Engineer: The target is bacterial endonuclease IV, a DNA repair enzyme: MSPFDRMKFGFSTFFFTRKPIREVIDEMISHNMRTIELSLEVPHMEGMNEDFVTRMAALREDGIDLSIHAPFLEVNSGSNHKEIRRFSRKRTRMAVDMAHKIGCNPVVLHPGYTFWMDKVKEEMERARAYFMRDLKDTVSYARKRNVKIALEQVPMPFFFFYDLPQFLDLLQAVPGLGMTLDIGHAYLTKRIKGIDDPEGAIIENLKEIGVEHVSHVHLHNNKGKRDDHLVLDGNIDIRRIMRFLDEEGYTGKVIVESHEMERLGIPVVLEKLKELLS

The starting design is a 91-residue minibinder: GIEEEMEKLIQEVTEANKNGTSFEFAKENKDDILRIMKEYIGEKPSLKDIAEAQFKRTLKMGEELKEEDDNYDALFAELLLGLLFYVKDIF

In silico complex, binder last:
């Protein structure tokens, strides 16, 4: 399938909202997909009971590579509100516990966020401090369970970590933390900033960070204005970025994230991926 | 149309956020925000099920926090604004 055969290409379950999670998994396997990211969100989360966990562990024993995306739509570990932070921590730890029981890696985590501005700088800094403390605790909790946390940049500026340059200091401040590189998010932020060579800027950021800190990759395309999550047909020169990752020795997972996968079907997306990578 | 209402809403929240008044804006405009998100989701069929489920869960969390929490309005505003931006960006 891919000239990048040291990488593990797979799909996220997040966008397959019209089928129960067991049917989504069965369909992916029926098309010889050997790498799957389990997204712990509604509606699928309701089907992720103990029997589901046992089945996922069996699949991993049979050679299916799994990762987990922690819940993100209703959590904020940087909230100024203790109740939201407590709930968020519980949801994050649920994802780590599931990864531990299954024996899979990594757990993808979104950063915290705040809507405070310069006029309330003290609240913004307090929120950031809450997030950083929680992140360190989460990495420690996960490490005891042989689970790698891979923090993903989210390209909205009210997130504490929305672009790649911020990760250089972060990864040094939180030993054991890995990064999820989201190619679509990184491209979008470069385009919004008016950078002429977004792919080159991404590569330069990765050189400074060090590709050894990239634990996970999310792959999708966009046209530089919105987080479209297109099925690989956008303006990003994905091949250029993937070639750099390969040259630097990346052998981890590459998870396709596209809202069009359910409409187009897995075989169509696989053919597009093969063409992209050939 | 609803696209124009959503764009106007995002602009107003962004301006309120720059002024440090986004939580008060969300509290004062709660019903309009909820209506616009519901109509916007209804005209954007991709990821509709996720957005509708999240909308209902946000309302349920707000109800659970309401009875004894001095910060209810701020908690609701944070959850509502977070959801608003995810809805706009996902769809």
């Amino acid at each position: 399938m891919s000239p990048f055969d040291r990488m593990k290409f797979g799909f996220s379950t997040f966008f397959f909202t019209r089928k129960p999670i067991r049917e989504v998994i069965d369909e992916m396997i029926s098309h010889n997909m050997r790498t799957i990211e389990l997204s712990l969100e509604v509606p699928h989360m309701e089907g992720m009971n103990e029997d589901f966990v046992t089945r996922m562990a069996a699949l991993r024993e049979d050679g299916i590579d799994l990762s987990i995306h922690a819940p993100f739509l209703e959590v904020n570990s940087g909230s100024n509100h203790k109740e939201i932070r407590r709930f968020s921590r519980k949801r994050t730890r649920m994802a780590v516990d599931m990864a531990h029981k299954i024996g899979c890696n990594p757990v993808v985590l979104h950063p915290g966020y705040t809507f405070w501005m310069d006029k309330v700088k003290e609240e913004m800094e307090r929120a950031r401090a809450y997030f950083m403390r929680d992140l360190k605790d989460t990495v420690s909790y996960a490490r005891k369970r042989n689970v790698k946390i891979a923090l993903e940049q989210v390209p909205m500026p009210f997130f504490f970590f929305y672009d790649l340059p911020q990760f250089l200091d972060l990864l040094q401040a939180v030993p054991g933390l890995g990064m999820t590189l989201d190619i679509g998010h990184a491209y979008l932020t470069k385009r919004i900033k008016g950078i002429d060579d977004p792919e080159g800027a991404i590569i330069e950021n990765l050189k400074e960070i060090g590709v050894e800190h990239v634990s996970h990759v999310h792959l999708h395309n966009n046209k530089g204005k919105r987080d479209d999550h297109l099925v690989l047909d956008g303006n990003i020169d994905i091949r250029r970025i993937m070639r750099f990752l390969d040259e630097e020795g990346y052998t981890g997972k590459v998870i396709v994230e596209s809202h069009e996968m359910e409409r187009l079907g897995i075989p169509v997306v696989l053919e597009k991926l093969k063409e992209l990578l050939s | 149309g609803i696209e124009e209402e959503m764009e106007k809403l995002i602009q107003e929240v962004t301006e309120a956020n720059k002024n440090g008044t986004s939580f008060e804006f969300a509290k004062e405009n709660k019903d309009d925000i909820l209506r616009i998100m519901k109509e916007y989701i209804g005209e954007k069929p991709s990821l509709k099920d996720i957005a509708e489920a999240q909308f209902k869960r946000t309302l349920k969390m707000g109800e659970e926090l309401k009875e004894e929490d001095d910060n209810y309005d701020a908690l609701f505003a944070e959850l509502l604004l977070g959801l608003l931006f995810y809805v706009k960006d996902i769809f």

What is the site like?

Analyst: Every structure and binding outcome here is a computational prediction, not a measurement. The site is mostly loops, with hydrophobic patches around the target's Phe14, Leu73, Phe115 and Phe158, and charged residues such as Glu74 and Glu83. The binder meets it mainly through helices 3 and 4.

Engineer: What happens with the binder swaps Asn19 to Asp and Asn71 to Tyr?

Analyst: Predicted affinity falls. Asn19 in helix 1 grazes the target's Lys119, and Asn71, in a loop, rests against the target's His81. The variant has no reliable pose, and neither swap can be blamed alone. The starting sequence remains the working design.

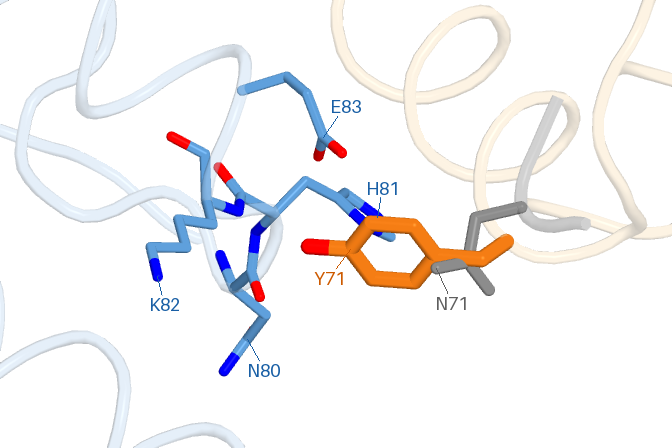
Asn71 to Tyr, overlaid on the earlier pose near target Asn80, His81, Lys82 and Glu83, with the old side chain gray, the new one orange and target residues blue. In every panel, a dashed line is a polar contact in that particular model; some don't hold up in repeat predictions, and the text doesn't count them.

Engineer: And Tyr86 to Leu, in helix 4?

Analyst: That is a poorer predicted binder. Tyr86 nestles against the target's Phe72, Leu73 and Phe159 and hydrogen-bonds to its His110. The variant cannot be placed with confidence, but leucine lacks both ring and hydroxyl, which probably matters here.

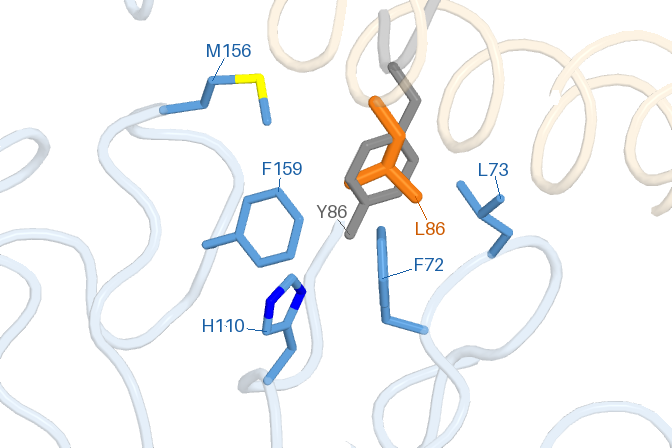
Tyr86 to Leu, with target Phe72, Leu73, His110, Met156 and Phe159.

Engineer: What about Lys18 to Tyr, Ala53 to Leu and Leu79 to Ser together?

Analyst: Computed binding goes down. Lys18 in helix 1 brushes the target's Met117 and Lys119, Ala53 in helix 3 meets its Val42, and Leu79 in helix 4 meets its Ile84. Serine may give up hydrophobic packing, but the new pose is too uncertain to tell.

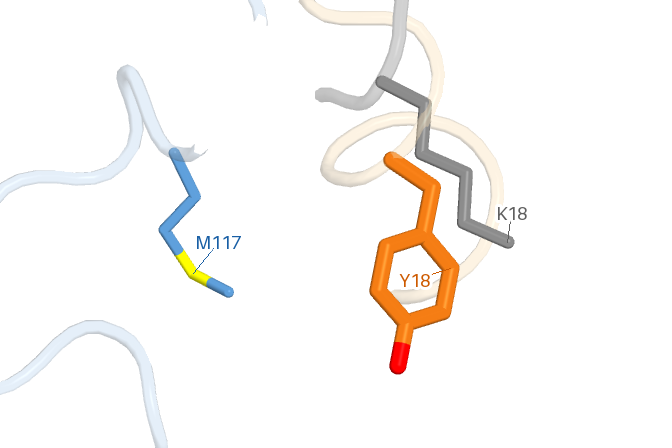
Lys18 to Tyr, beside target Met117.

Engineer: How about Asn17 to Leu, Ala53 to Trp and Glu78 to Gln?

Analyst: The predicted effect is negative. Asn17 in helix 1 lies against the target's Phe115 and Met117, while Glu78 in helix 4 hydrogen-bonds to its Asn76 and Ser79. Glutamine could alter those bonds, and tryptophan could crowd the target's Val42, though without a dependable pose both are guesses.

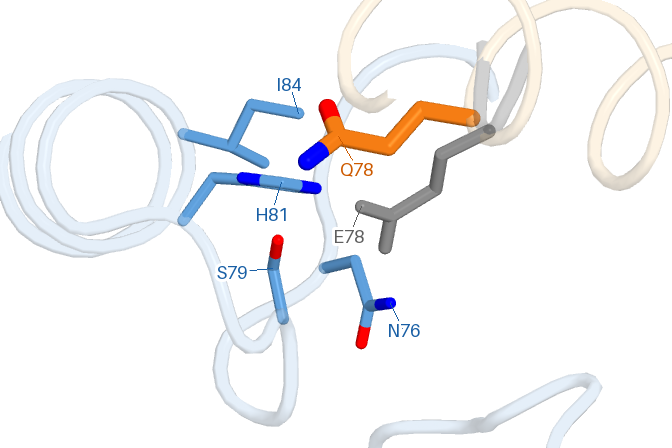
Glu78 to Gln, overlaid on the earlier pose with target Asn76, Ser79, His81 and Ile84.

Engineer: And Phe23 to Val, Tyr40 to Gln and Lys88 to Trp?

Analyst: This variant is expected to be a weaker binder. Phe23 in helix 2 leans on the target's Phe115 and Trp116, whereas the binder's Tyr40 and Lys88 only skim the target's Arg226. Valine may be too short for those rings, but the pose is unresolved and the swaps are not separated.

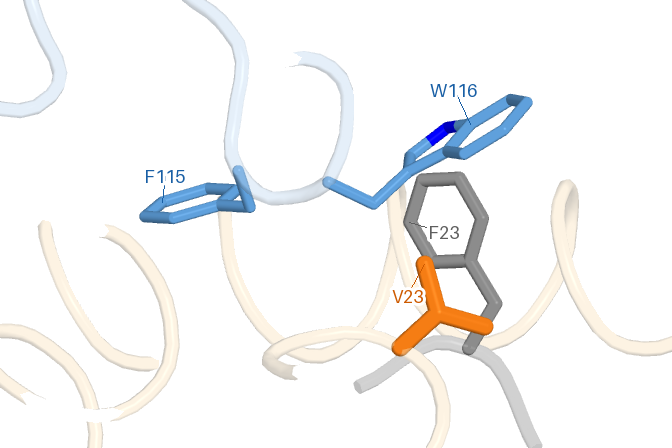
Phe23 to Val, with target Phe115 and Trp116.

Engineer: What does Lys18 to Tyr do alone?

Analyst: Predicted affinity falls, so this swap is unfavorable even without its earlier companions. No trustworthy pose emerges, and lysine's faint contacts don't explain the result.

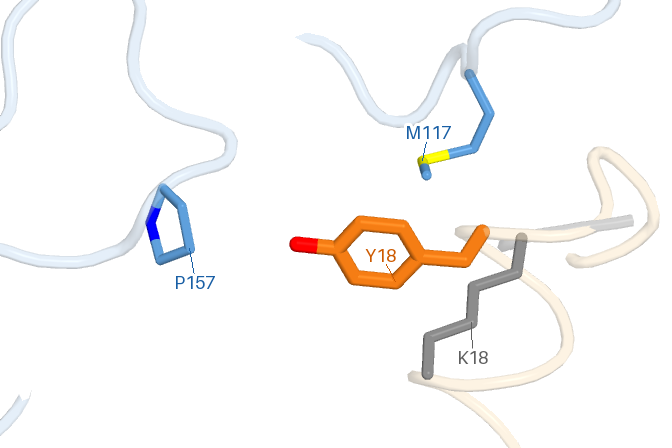
Lys18 to Tyr, overlaid on the earlier pose near target Met117 and Pro157.

Engineer: What about Asn17 to Met, Phe23 to Leu and Gln54 to Val?

Analyst: Computed binding goes up, and this becomes the working design. Met17 keeps the target's Phe115 and Met117 and also reaches its Phe158. Leu23 still meets the target's Phe115 and Trp116, and Val54 in helix 3 still touches its Leu73. Flexible, nonpolar methionine plausibly suits the aromatic patch, but the credit belongs to the set.

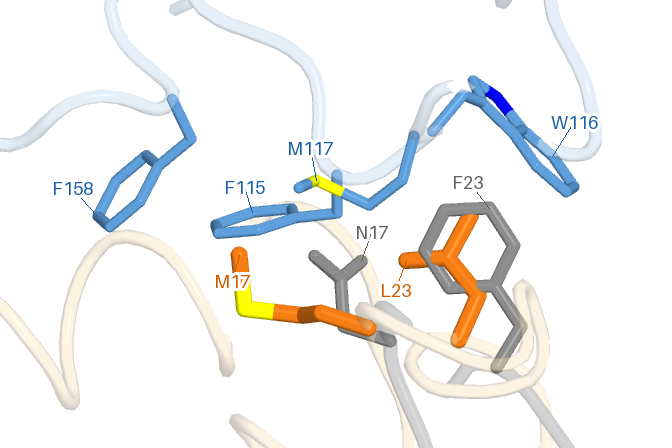
Asn17 to Met and Phe23 to Leu, with target Phe115, Trp116, Met117 and Phe158.

Engineer: From there, Val54 to Arg?

Analyst: It is a far poorer predicted binder. Valine sits against the target's Leu73, while the arginine variant has no credible placement. A long, charged side chain may not fit there, even with the target's acidic Glu74 nearby.

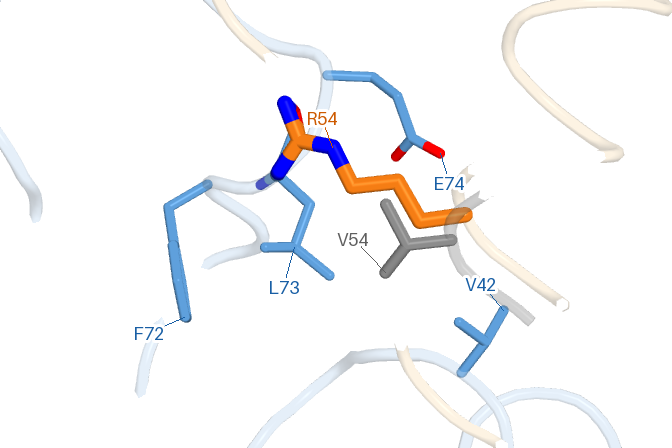
Val54 to Arg, with target Val42, Phe72, Leu73 and Glu74.

Engineer: And Val54 to Gln, restoring the original residue?

Analyst: Predicted affinity rises sharply, giving a new working design. Gln54 touches the target's Val42 as well as Leu73 and hydrogen-bonds to its Glu74. A neutral amide seems to offer both fit and a polar partner, which suggests that the earlier gain came from the swaps at 17 and 23, singly or together.

The pose also shifts. The binder's Lys44 now meets the target's His259, and Ser46 its Phe15 and Thr17. Meanwhile the binder's Met17, Leu23 and Glu78 lose their packing against the target's Phe115, Trp116 and Ser79, respectively.

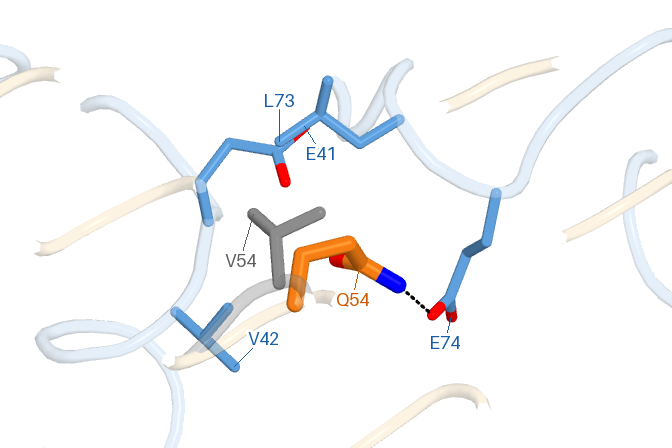
Val54 to Gln, with target Glu41, Val42, Leu73 and Glu74.

Engineer: What does Lys8 to Gln do?

Analyst: Computed binding is essentially unchanged. Neither residue at this helix 1 position makes lasting contact with the target, and the working design keeps lysine.

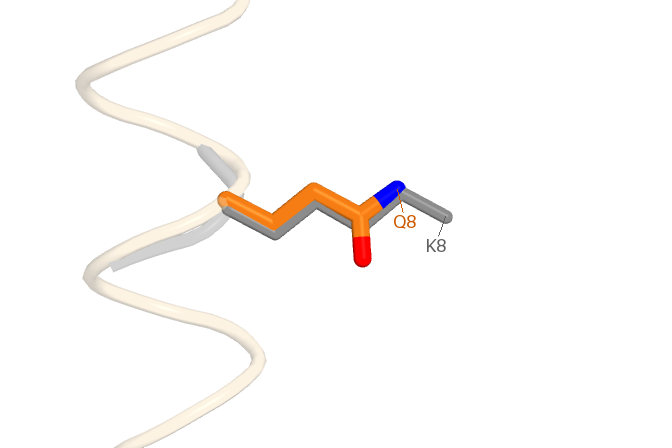
Lys8 to Gln, with no target residue close enough to draw.

Engineer: How about Ile50 to Phe with Phe85 to Ile?

Analyst: The pair makes a poorer predicted binder. In helix 3, Ile50 contacts the target's Phe14 and Thr17, and phenylalanine trades Thr17 for Glu41 and Val42. In helix 4, Ile85 keeps the target's Phe115 and adds its Phe158. Elsewhere, the binder's Gln54 loses the target's Val42, Asp89 loses its Phe158, and Lys88 loses a backbone hydrogen bond to its Arg226. Those losses may outweigh the local gains.

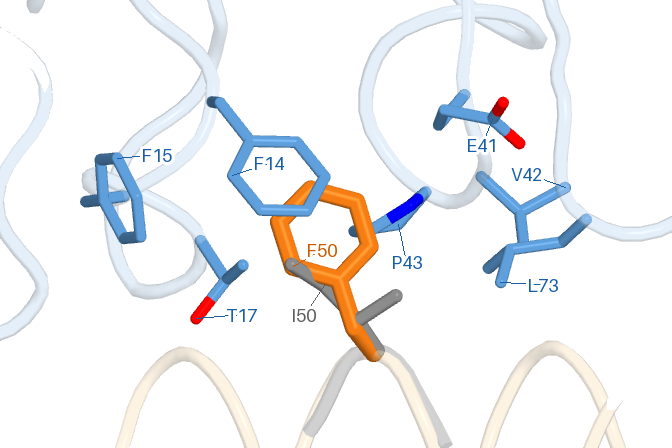
Ile50 to Phe, with target residues including Phe14, Thr17, Glu41 and Val42.

Engineer: And Asp89 to Glu, in helix 4?

Analyst: The predicted effect is strongly negative. Asp89 lies against the target's Met156 and Phe158, but glutamate keeps only Met156. The binder's Met17 gains the target's Phe115 and Phe158, and Leu47 its His259, while the recent contacts of binder Lys44 and Ser46 disappear. Extending a negative charge toward a nonpolar patch may unsettle the wider interface.

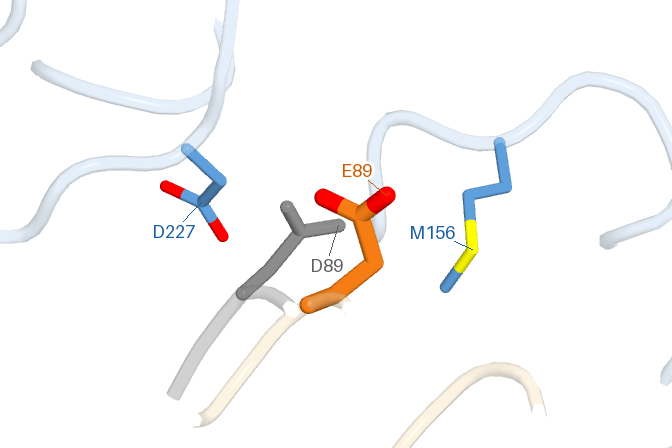
Asp89 to Glu, with the old binder overlaid on the new pose near target Met156 and Asp227.

Engineer: What about Phe85 to Tyr?

Analyst: Computed binding goes down steeply. Tyrosine keeps the target's Phe115 and adds its Phe158, and the binder's Arg57 gains the target's Val42. These contacts don't account for the drop.

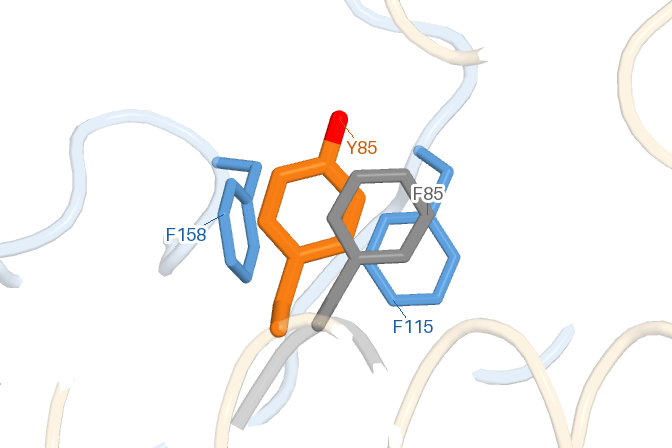
Phe85 to Tyr, with target Phe115 and Phe158.

Engineer: And Asp69 to Tyr with Asp89 to Tyr?

Analyst: This variant is expected to be a stronger binder, and it becomes the working design. Asp69, in a loop, sits near the target's similarly charged Glu83. Tyr69 instead rests against that residue and the target's Phe87, and the binder's Asn71 gains a hydrogen bond to the same glutamate. Tyr89 keeps the target's Met156 and Phe158. Relief of charge repulsion and a ring better matched to nonpolar neighbors could both contribute, but neither swap is isolated.

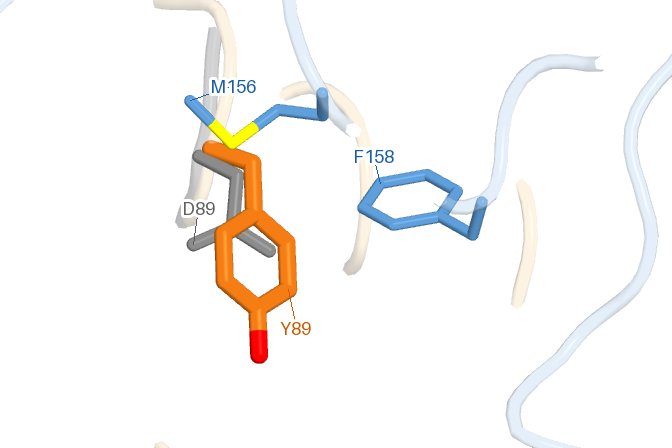
Asp89 to Tyr, with target Met156 and Phe158.

Engineer: What does Phe85 to Tyr do in this working design?

Analyst: The predicted effect is about neutral, and Phe85 stays. Both rings contact the target's Phe115 and Phe158. The same swap carries a large predicted penalty with aspartates at binder positions 69 and 89, so its effect apparently depends on the surrounding sequence.

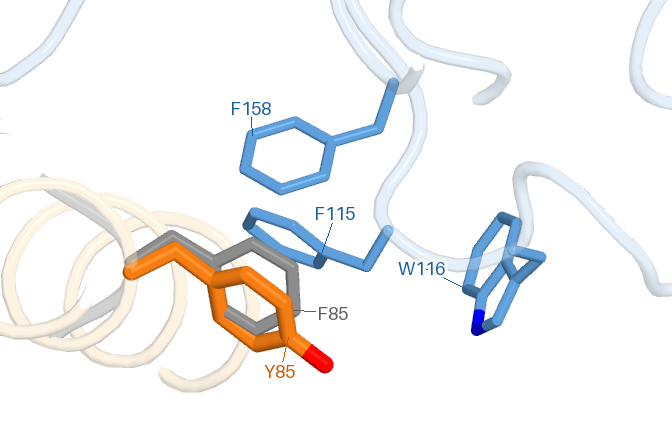
Phe85 to Tyr, with target Phe115, Trp116 and Phe158.

Engineer: And Tyr40 to His, in helix 2?

Analyst: Predicted affinity holds about level. Either ring only grazes the target's Arg226, so there is probably little to gain or lose. Tyr40 stays.

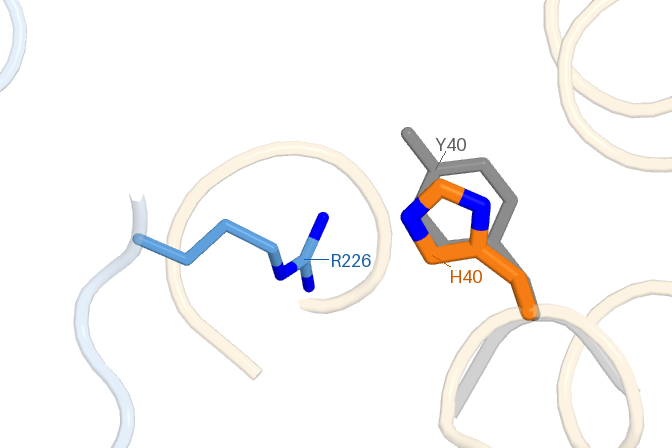
Tyr40 to His, beside target Arg226.

Engineer: Which design comes out best overall?

Analyst: The one carrying Asn17 to Met, Phe23 to Leu, Asp69 to Tyr and Asp89 to Tyr, with Gln54 restored. It is a far better predicted binder than the start, with a confidently modelled interface: GIEEEMEKLIQEVTEAMKNGTSLEFAKENKDDILRIMKEYIGEKPSLKDIAEAQFKRTLKMGEELKEEYDNYDALFAELLLGLLFYVKYIF

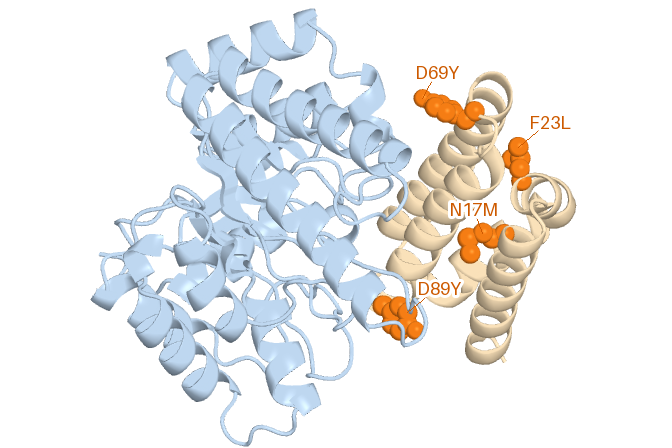
The whole final complex, with the target pale blue, the binder pale orange and side chains that differ from the start as orange spheres.

Engineer: So what does this target want from a binder?

Analyst: The predictions favor hydrophobic packing from helices 3 and 4, with well-placed hydrogen bonds. The clearest preferences are glutamine at binder position 54, bonding to the target's Glu74, and tyrosine at 86, bonding to its His110 amid nonpolar residues.

Support for other positions comes from grouped swaps. It favors Met17 with Leu23, and tyrosines at 69 and 89, facing the target's Glu83 and Phe87 and its Met156 and Phe158. The best design also keeps Ile50 against the target's Phe14, a small Ala53 against its Val42, Glu78 bonded to its Asn76 and Ser79, and Leu79 against its Ile84.

In the binder, the predictions argue against arginine or valine at 54, leucine at 86, glutamate at 89 and tyrosine at 18. Phenylalanine is the safer choice at 85, beside the target's Phe115, since tyrosine there ranges from neutral to very costly depending on the rest of the design.